Client: An isoleucine on a target loop sits beneath a cluster of binder side chains, and I'd like to understand the site around it. The target is dTDP-4-dehydrorhamnose 3,5-epimerase from a Planctomycetota bacterium, and the design is a 66-residue minibinder.

Target sequence: MRFVGTGLQGAWIIETESHEDTRGSFARTFCAREFRERRLESRMVQSSISRNQLRHTLRGLHWQAGAAGEAKLIHCVRGEILDVLVDLRRGSPTFGRHEKVVLSEDNQRMVYVPRGFAHGFLTLRDDTWVSYQMTNHYAPQSARGLKWNDPHLIIAWPVDQPRVSDQDANWPDFEPAAITAEMP

Starting binder: MAKKTFKEIQDEVLDSIEEAEENGEDKEKVLEKLVKKNPEQEVLYEFVFNNLLKNPEAREYYKKRR

Modelled complex:
């Protein structure tokens, strides 16, 4: 797999390397050895998939606080998403910055999201499927979020009225001091 | 001292960065100076400064909505 910097320290675009023959193609989507060589968290303990019926569906922005903190590997296995990462690690050389990355079934890309990032995505196609691998278990009491459109994040989303859950529409107002104090 | 709003800090930080750029001044000293004036809101200044410093898309988006 190829590892490409995102502009956020410790967050990576990971490109698959496809091996093709007359039946189709085969590509590795995870390798614990390659992750360890890069000093990435490689102990994936939970995997999930979201199925998104309609384009412009938004999930996020999410993280888990404290000891339940997690890194994630994000793979758009069908369709297309605009993936968004926010570096909330105080002391990081990229603290306070965000990045947007297009992930699709066509572009051979995944994203590694370190601990201490808020993460979400917007679907750009109908029938979009997103696969997640996480380095910690879901911990509902440690689950946190930010409103996707919190004016203080200054994220330029390509749509004004995405489909968003009530929970994701109603996270508390952004408070950087309180949030950074809880980061893993 | 009275706590500044997030928007007041965003405006102050953006103006200070742009002034330093116009004058050829060290932008890293901009943050130090702002935090010295209001140390109680240090984390907010750090976030806003980094959010705007090296992110032209965020600066343009914010300026359009000031």
């Amino acid at each position: 797999m190829r590892f490409v910097g995102t502009g956020l320290q410790g967050a990576w675009i990971i490109e698959t390397e496809s091996h093709e023959d007359t039946r189709g193609s085969f590509a590795r989507t995870f390798c614990a050895r390659e992750f360890r060589e890069r000093r990435l968290e490689s102990r994936m303990v939970q995997s999930s998939i979201s199925r998104n019926q309609l384009r412009h569906t938004l999930r996020g922005l999410h993280w888990q606080a404290g000891a339940a903190g997690e890194a994630k590997l994000i793979h758009c296995v069908r369709g297309e998403i605009l993936d968004v990462l926010v570096d909330l690690r105080r002391g990081s050389p990229t603290f306070g910055r965000h990045e947007k990355v297009v992930l699709s079934e066509d572009n051979q890309r995944m994203v590694y999201v370190p601990r201490g990032f808020a993460h979400g995505f917007l679907t750009l196609r109908d029938d979009t499927w997103v696969s997640y691998q996480m380095t910690n278990h879901y911990a509902p009491q440690s689950a946190r979020g930010l409103k996707w459109n919190d004016p203080h994040l200054i994220i330029a989303w390509p749509v004004d009225q995405p489909r968003v859950s009530d929970q994701d529409a109603n996270w508390p107002d952004f408070e950087p001091a309180a949030i950074t104090a809880e980061m893993p | 001292m009275a706590k500044k709003t997030f928007k007041e800090i965003q405006d102050e930080v953006l103006d200070s960065i742009e002034e330093a750029e116009e004058n050829g001044e060290d932008k890293e000293k901009v943050l130090e100076k702002l935090v010295k004036k209001n140390p109680e809101q240090e984390v907010l200044y750090e976030f806003v400064f980094n959010n705007l410093l090296k992110n032209p898309e965020a600066r343009e988006y914010y300026k359009k909505r000031r």

Consultant: That is the target's Ile154, touched by the binder's Leu52, Ala58, Tyr61 and Tyr62. Nearby, the binder's third helix lies across the target's Arg90, Phe95, Gly96, Phe174 and Pro176. All structures and binding effects here are computed, with no experimental measurements behind them. Each step is compared with the working design, the best so far.

Client: What happens with Phe6→Tyr and Tyr61→Arg in the binder?

Consultant: Phe6, in the first helix, rests on the target's His152, Phe174 and Pro176, and Tyr61, in the fourth, on Ile154 and Ala156. Predicted binding is essentially unchanged, so neither replacement is kept. Tyr6 touches the target's Pro151 and His152, and Arg61 only Ala156. Neither original ring seems essential, though opposing effects could cancel.

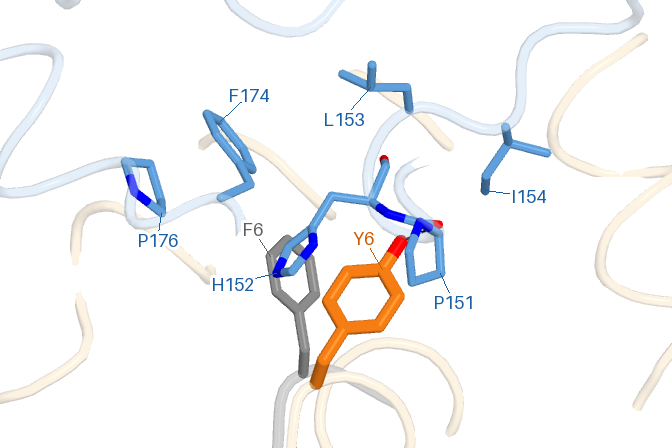
Phe6→Tyr near the target's His152, Phe174 and Pro176, with the old side chain gray, the new one orange and target residues blue. Throughout, dashed lines are the polar contacts of just the one model drawn; a bond that most other predictions lack is treated as absent in the text.

Client: And Tyr61→Ile with Tyr62→Pro?

Consultant: Both tyrosines lie against the target's Ile154, and Tyr61 also reaches Ala156. The modelled interaction gets much weaker, with no reliable placement of the binder. Proline lacks the backbone NH used in helical hydrogen bonds and may distort the fourth helix, but the effects cannot be separated.

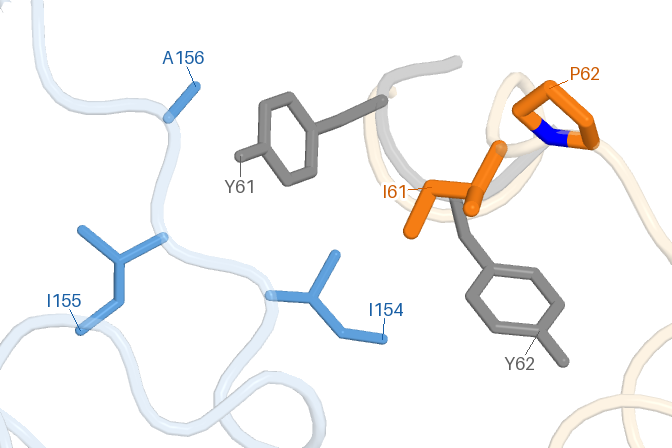
Tyr61→Ile and Tyr62→Pro, overlaid on the earlier pose beside the target's Ile154, Ile155 and Ala156.

Client: What about Val43→Glu and Asn51→Gln, in the third helix?

Consultant: Val43 nestles against the target's Arg90, Pro176 and Ala177, while Asn51 hydrogen-bonds to the backbone of Gly96 and Leu153. Predicted binding is sharply reduced, and the binding arrangement becomes uncertain. A charge may suit valine's largely nonpolar niche poorly, or the longer amide may overshoot its partners.

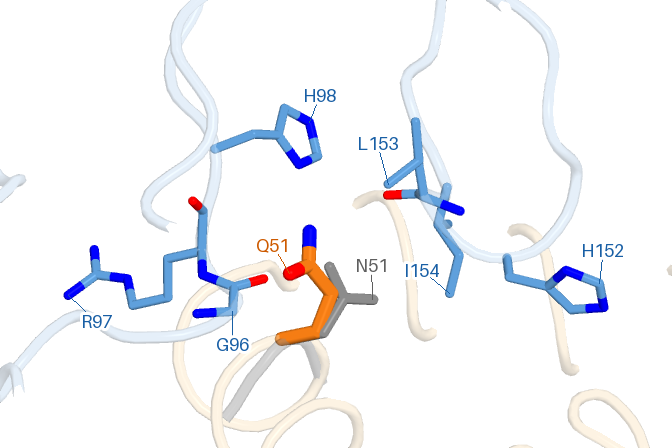
Asn51→Gln, overlaid on the earlier pose near the target's Gly96 and Leu153.

Client: How does Tyr61→Leu do alone?

Consultant: It replaces the ring over the target's Ile154 and Ala156. Predicted binding is improved, and this becomes the working design. Leucine retains both contacts. The binder's Leu52 leaves Ile154, but its loop residue Asn55 now bonds to the target's Gly96 backbone and touches Arg97 and His98. The smaller side chain may let the binder settle differently.

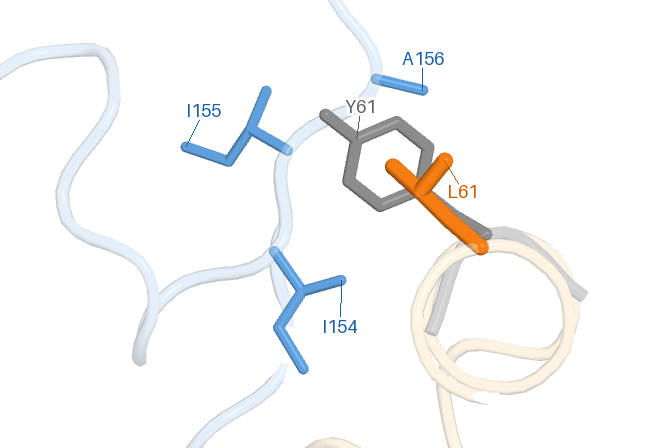
Tyr61→Leu beside the target's Ile154, Ile155 and Ala156.

Client: What do Val43→Arg and Ala58→Gln do?

Consultant: Val43 sits by the target's Arg90, Pro176 and Ala177, and Ala58, in the fourth helix, meets Ile154. There is a large drop in predicted binding, and no dependable pose emerges. Both replacements add bulk where small residues fit, and Arg43 would bring positive charge toward the target's Arg90. Either could be responsible.

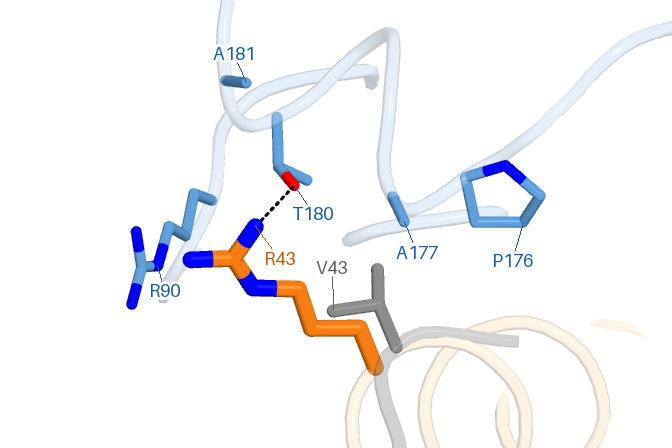
Val43→Arg near the target's Arg90, Pro176 and Ala177.

Client: And Tyr62→Met?

Consultant: Tyr62 leans on the target's Ile154. With methionine, the modelled interaction gets weaker. Met62 still touches Ile154, but the binder's Asn55 loses its backbone hydrogen bonds to Gly96 and His98, and its Lys54 approaches the similarly charged Arg97 of the target. The rigid ring may help position the binder more broadly.

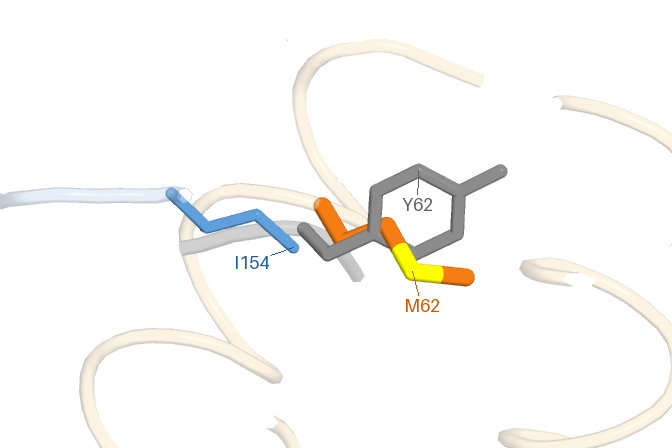
Tyr62→Met beside the target's Ile154.

Client: What comes of Phe6→Lys with Lys54→Phe?

Consultant: Phe6 covers the target's His152, Phe174 and Pro176. Lys54, in the third helix, bonds to the Pro93 backbone and both bonds to and lies against Arg97. Predicted binding is improved, and both replacements are carried forward. Lys6 still touches His152, bonds to the Phe174 backbone and forms a salt bridge with Glu175. Phe54 rests on Arg97. Gaining an opposite-charge pair and removing a like-charge pair could each help.

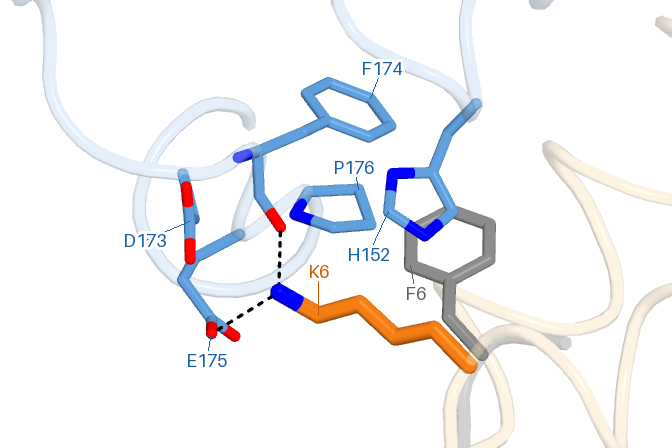
Phe6→Lys near the target's His152, Phe174 and Glu175.

Client: How about Gln10→Tyr and Leu61→Lys?

Consultant: Gln10, in the first helix, bonds to the target's Pro151 backbone and touches His152; Leu61 contacts Ile154 and Ala156. The modelled interaction gets stronger, so both enter the working design. Tyr10 spans His152 and Ile154 and bonds to the His152 backbone. Lys61 lies along Ile154 and bonds to the Ile155 backbone, while the binder's Arg65 gains a bond to the Pro151 backbone. Both new residues combine a nonpolar body with a polar tip, which plausibly suits this loop, though their shares are unknown.

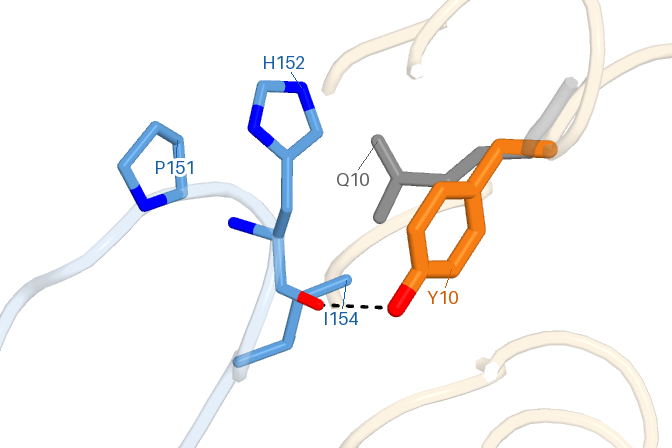
Gln10→Tyr beside the target's Pro151, His152 and Ile154.

Client: What follows from Lys6→Asn and Phe47→Leu?

Consultant: Lys6 engages the target's His152, Phe174 and Glu175. Phe47, in the third helix, sits among Leu88, Phe95, Gly96, Leu153, Phe174 and Pro176. Predicted binding is greatly reduced. Asn6 reaches only His152, and Leu47 picks up His152 but loses Leu88, Gly96 and Leu153. An underfilled hydrophobic pocket and the missing salt bridge may both contribute.

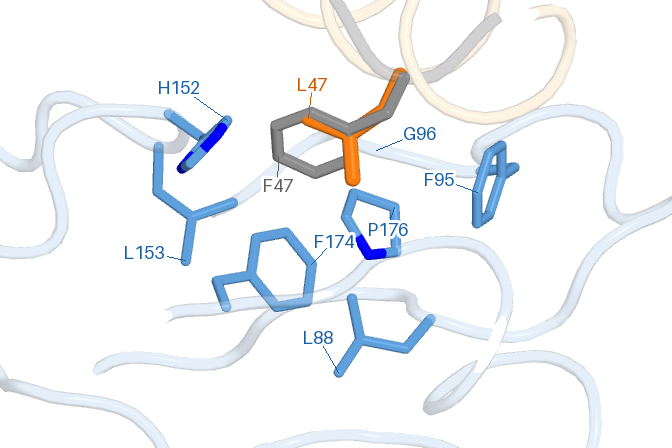
Phe47→Leu among the target's Leu88, Phe95, Leu153, Phe174 and Pro176.

Client: And Asn51→Asp?

Consultant: Asn51 hydrogen-bonds to the target's Leu153 backbone. The modelled interaction becomes far weaker. Asp51 instead touches the target's Ala67, suggesting a displaced binder, and Lys6 and Tyr10 lose their links to Glu175 and Ile154, respectively. Aspartate matches asparagine in size but is charged and cannot donate a side-chain hydrogen bond, which probably matters here.

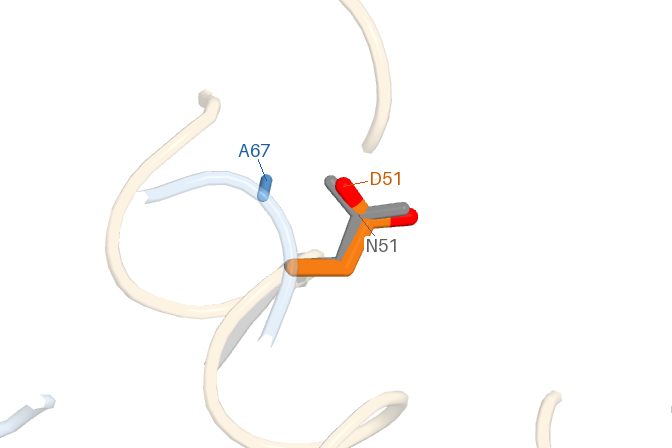
Asn51→Asp near the target's Ala67, with the old binder overlaid on the new pose.

Client: What does reversing a charge with Glu46→Arg do?

Consultant: Glu46, in the third helix, forms a salt bridge with the target's Arg90 and touches Phe95. Predicted binding is about the same, and the working design stays. Arg46 keeps only the Phe95 contact, so this salt bridge appears dispensable, perhaps because the binder's Glu42 also pairs with Arg90.

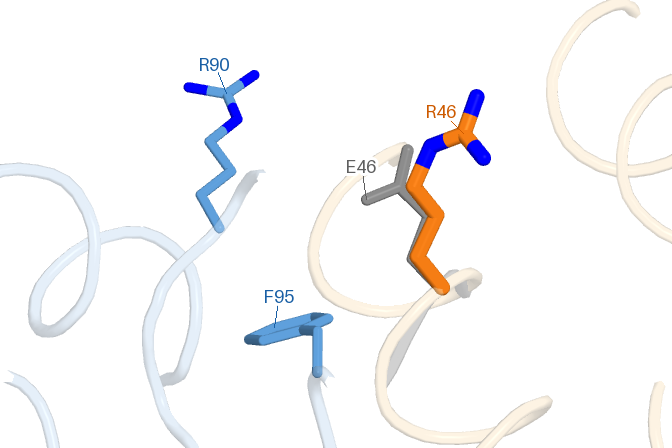
Glu46→Arg beside the target's Arg90 and Phe95.

Client: What about Glu46→Asn with Asn55→Arg?

Consultant: Glu46 meets the target's Arg90 and Phe95, while Asn55 bonds to Gly96 and His98 and lies against Arg97 and His98. Predicted binding falls steeply. Asn46 retains Phe95, but Arg55 bonds to the backbone of Leu153 and Ile154 instead, and the binder's Glu42 also parts from Arg90. Since position 46 tolerates arginine, Arg55 is the likelier cause, although it is not isolated.

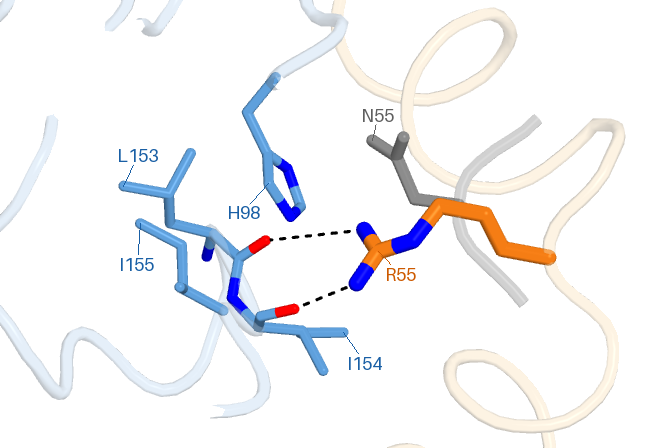
Asn55→Arg near the target's His98, Leu153 and Ile154, with the old binder overlaid on the new pose.

Client: And Thr5→Ser?

Consultant: Thr5, in a binder loop, has no lasting contact with the target. Predicted binding is effectively unchanged, and the replacement is not kept. Serine makes no steady contact either, as expected for a modest change away from the interface, although the binder's Arg65 stops resting on the target's Pro151.

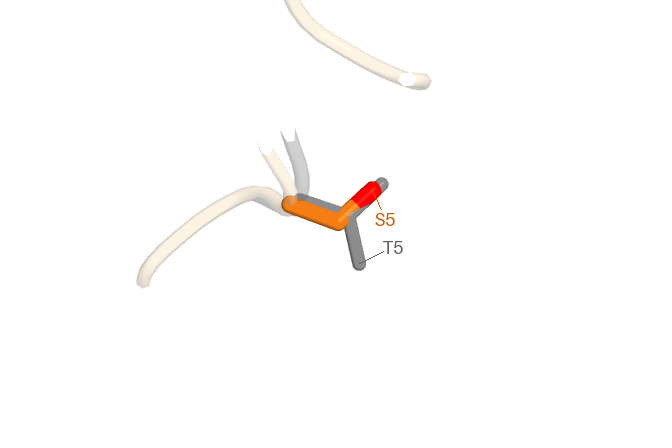
Thr5→Ser, with no target residue close enough to be drawn.

Client: How does Asn55→His fare?

Consultant: Asn55 bonds to the backbone of the target's Gly96 and His98 and to the His98 side chain, and also touches Arg97. The modelled interaction is much weaker. His55 keeps the packing and the His98 backbone bond but loses the other hydrogen bonds. The ring apparently cannot reproduce the small amide's geometry along this strand.

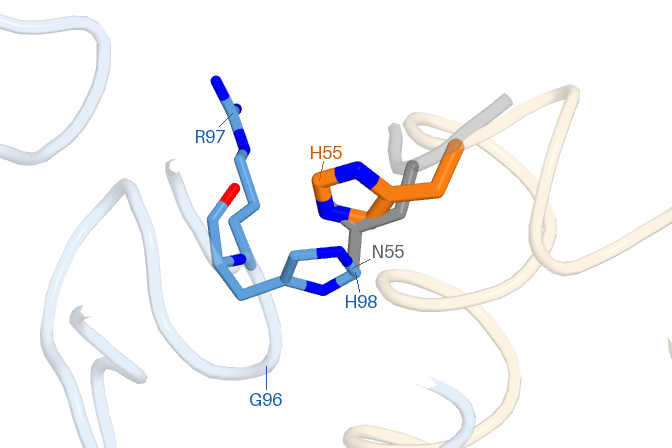
Asn55→His beside the target's Gly96, Arg97 and His98.

Client: And Phe54→His with Asn55→Glu?

Consultant: Phe54 rests on the target's Arg97, and Asn55 links Gly96, Arg97 and His98. Predicted binding is heavily reduced. His54 stays on Arg97, but Glu55 holds only His98, and the binder's Phe47 and Asn51 both lose Leu153. A longer side chain unable to donate hydrogen bonds may fit position 55 poorly, though His54 could contribute.

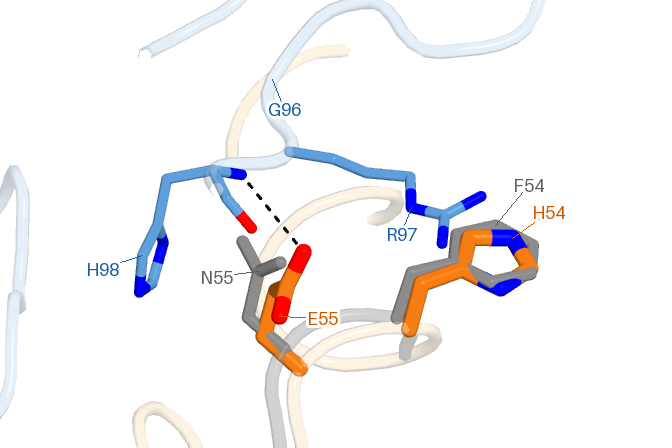
Asn55→Glu and Phe54→His beside the target's Gly96, Arg97 and His98.

Client: Which design is best overall?

Consultant: The one carrying Phe6→Lys, Gln10→Tyr, Lys54→Phe and Tyr61→Lys, the last reached by way of leucine. Its predicted binding is greatly improved over the start, and its interface is modelled with confidence.

Final binder: MAKKTKKEIYDEVLDSIEEAEENGEDKEKVLEKLVKKNPEQEVLYEFVFNNLLFNPEAREKYKKRR

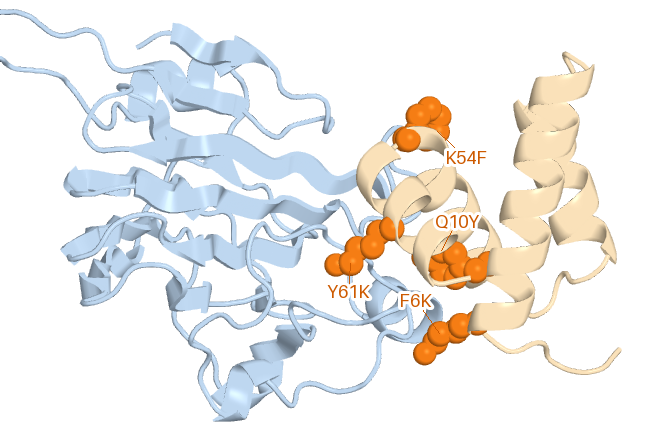
The final complex, with the target pale blue, the binder pale orange and side chains that differ from the start as orange spheres.

Client: So what does this target want from a binder?

Consultant: The predictions favor small neutral amides at binder positions 51 and 55, bonding to the target's backbone at Leu153, Gly96 and His98. Single replacements support this most directly, along with tyrosine over methionine at 62, against the target's Ile154.

Paired replacements suggest, less certainly, an aromatic ring at 47 in the pocket around the target's Phe95 and Phe174, and small nonpolar residues at 43 and 58. They also favor Tyr10 and Lys61 along the target's Ile154 loop, Lys6 beside its Glu175, and Phe54 against its Arg97. Binder positions 5 and 46 appear to allow some freedom.

The predictions argue against a negative charge at 51 and larger residues at 55 and, more tentatively, against long charged side chains at 43 and proline in the fourth helix.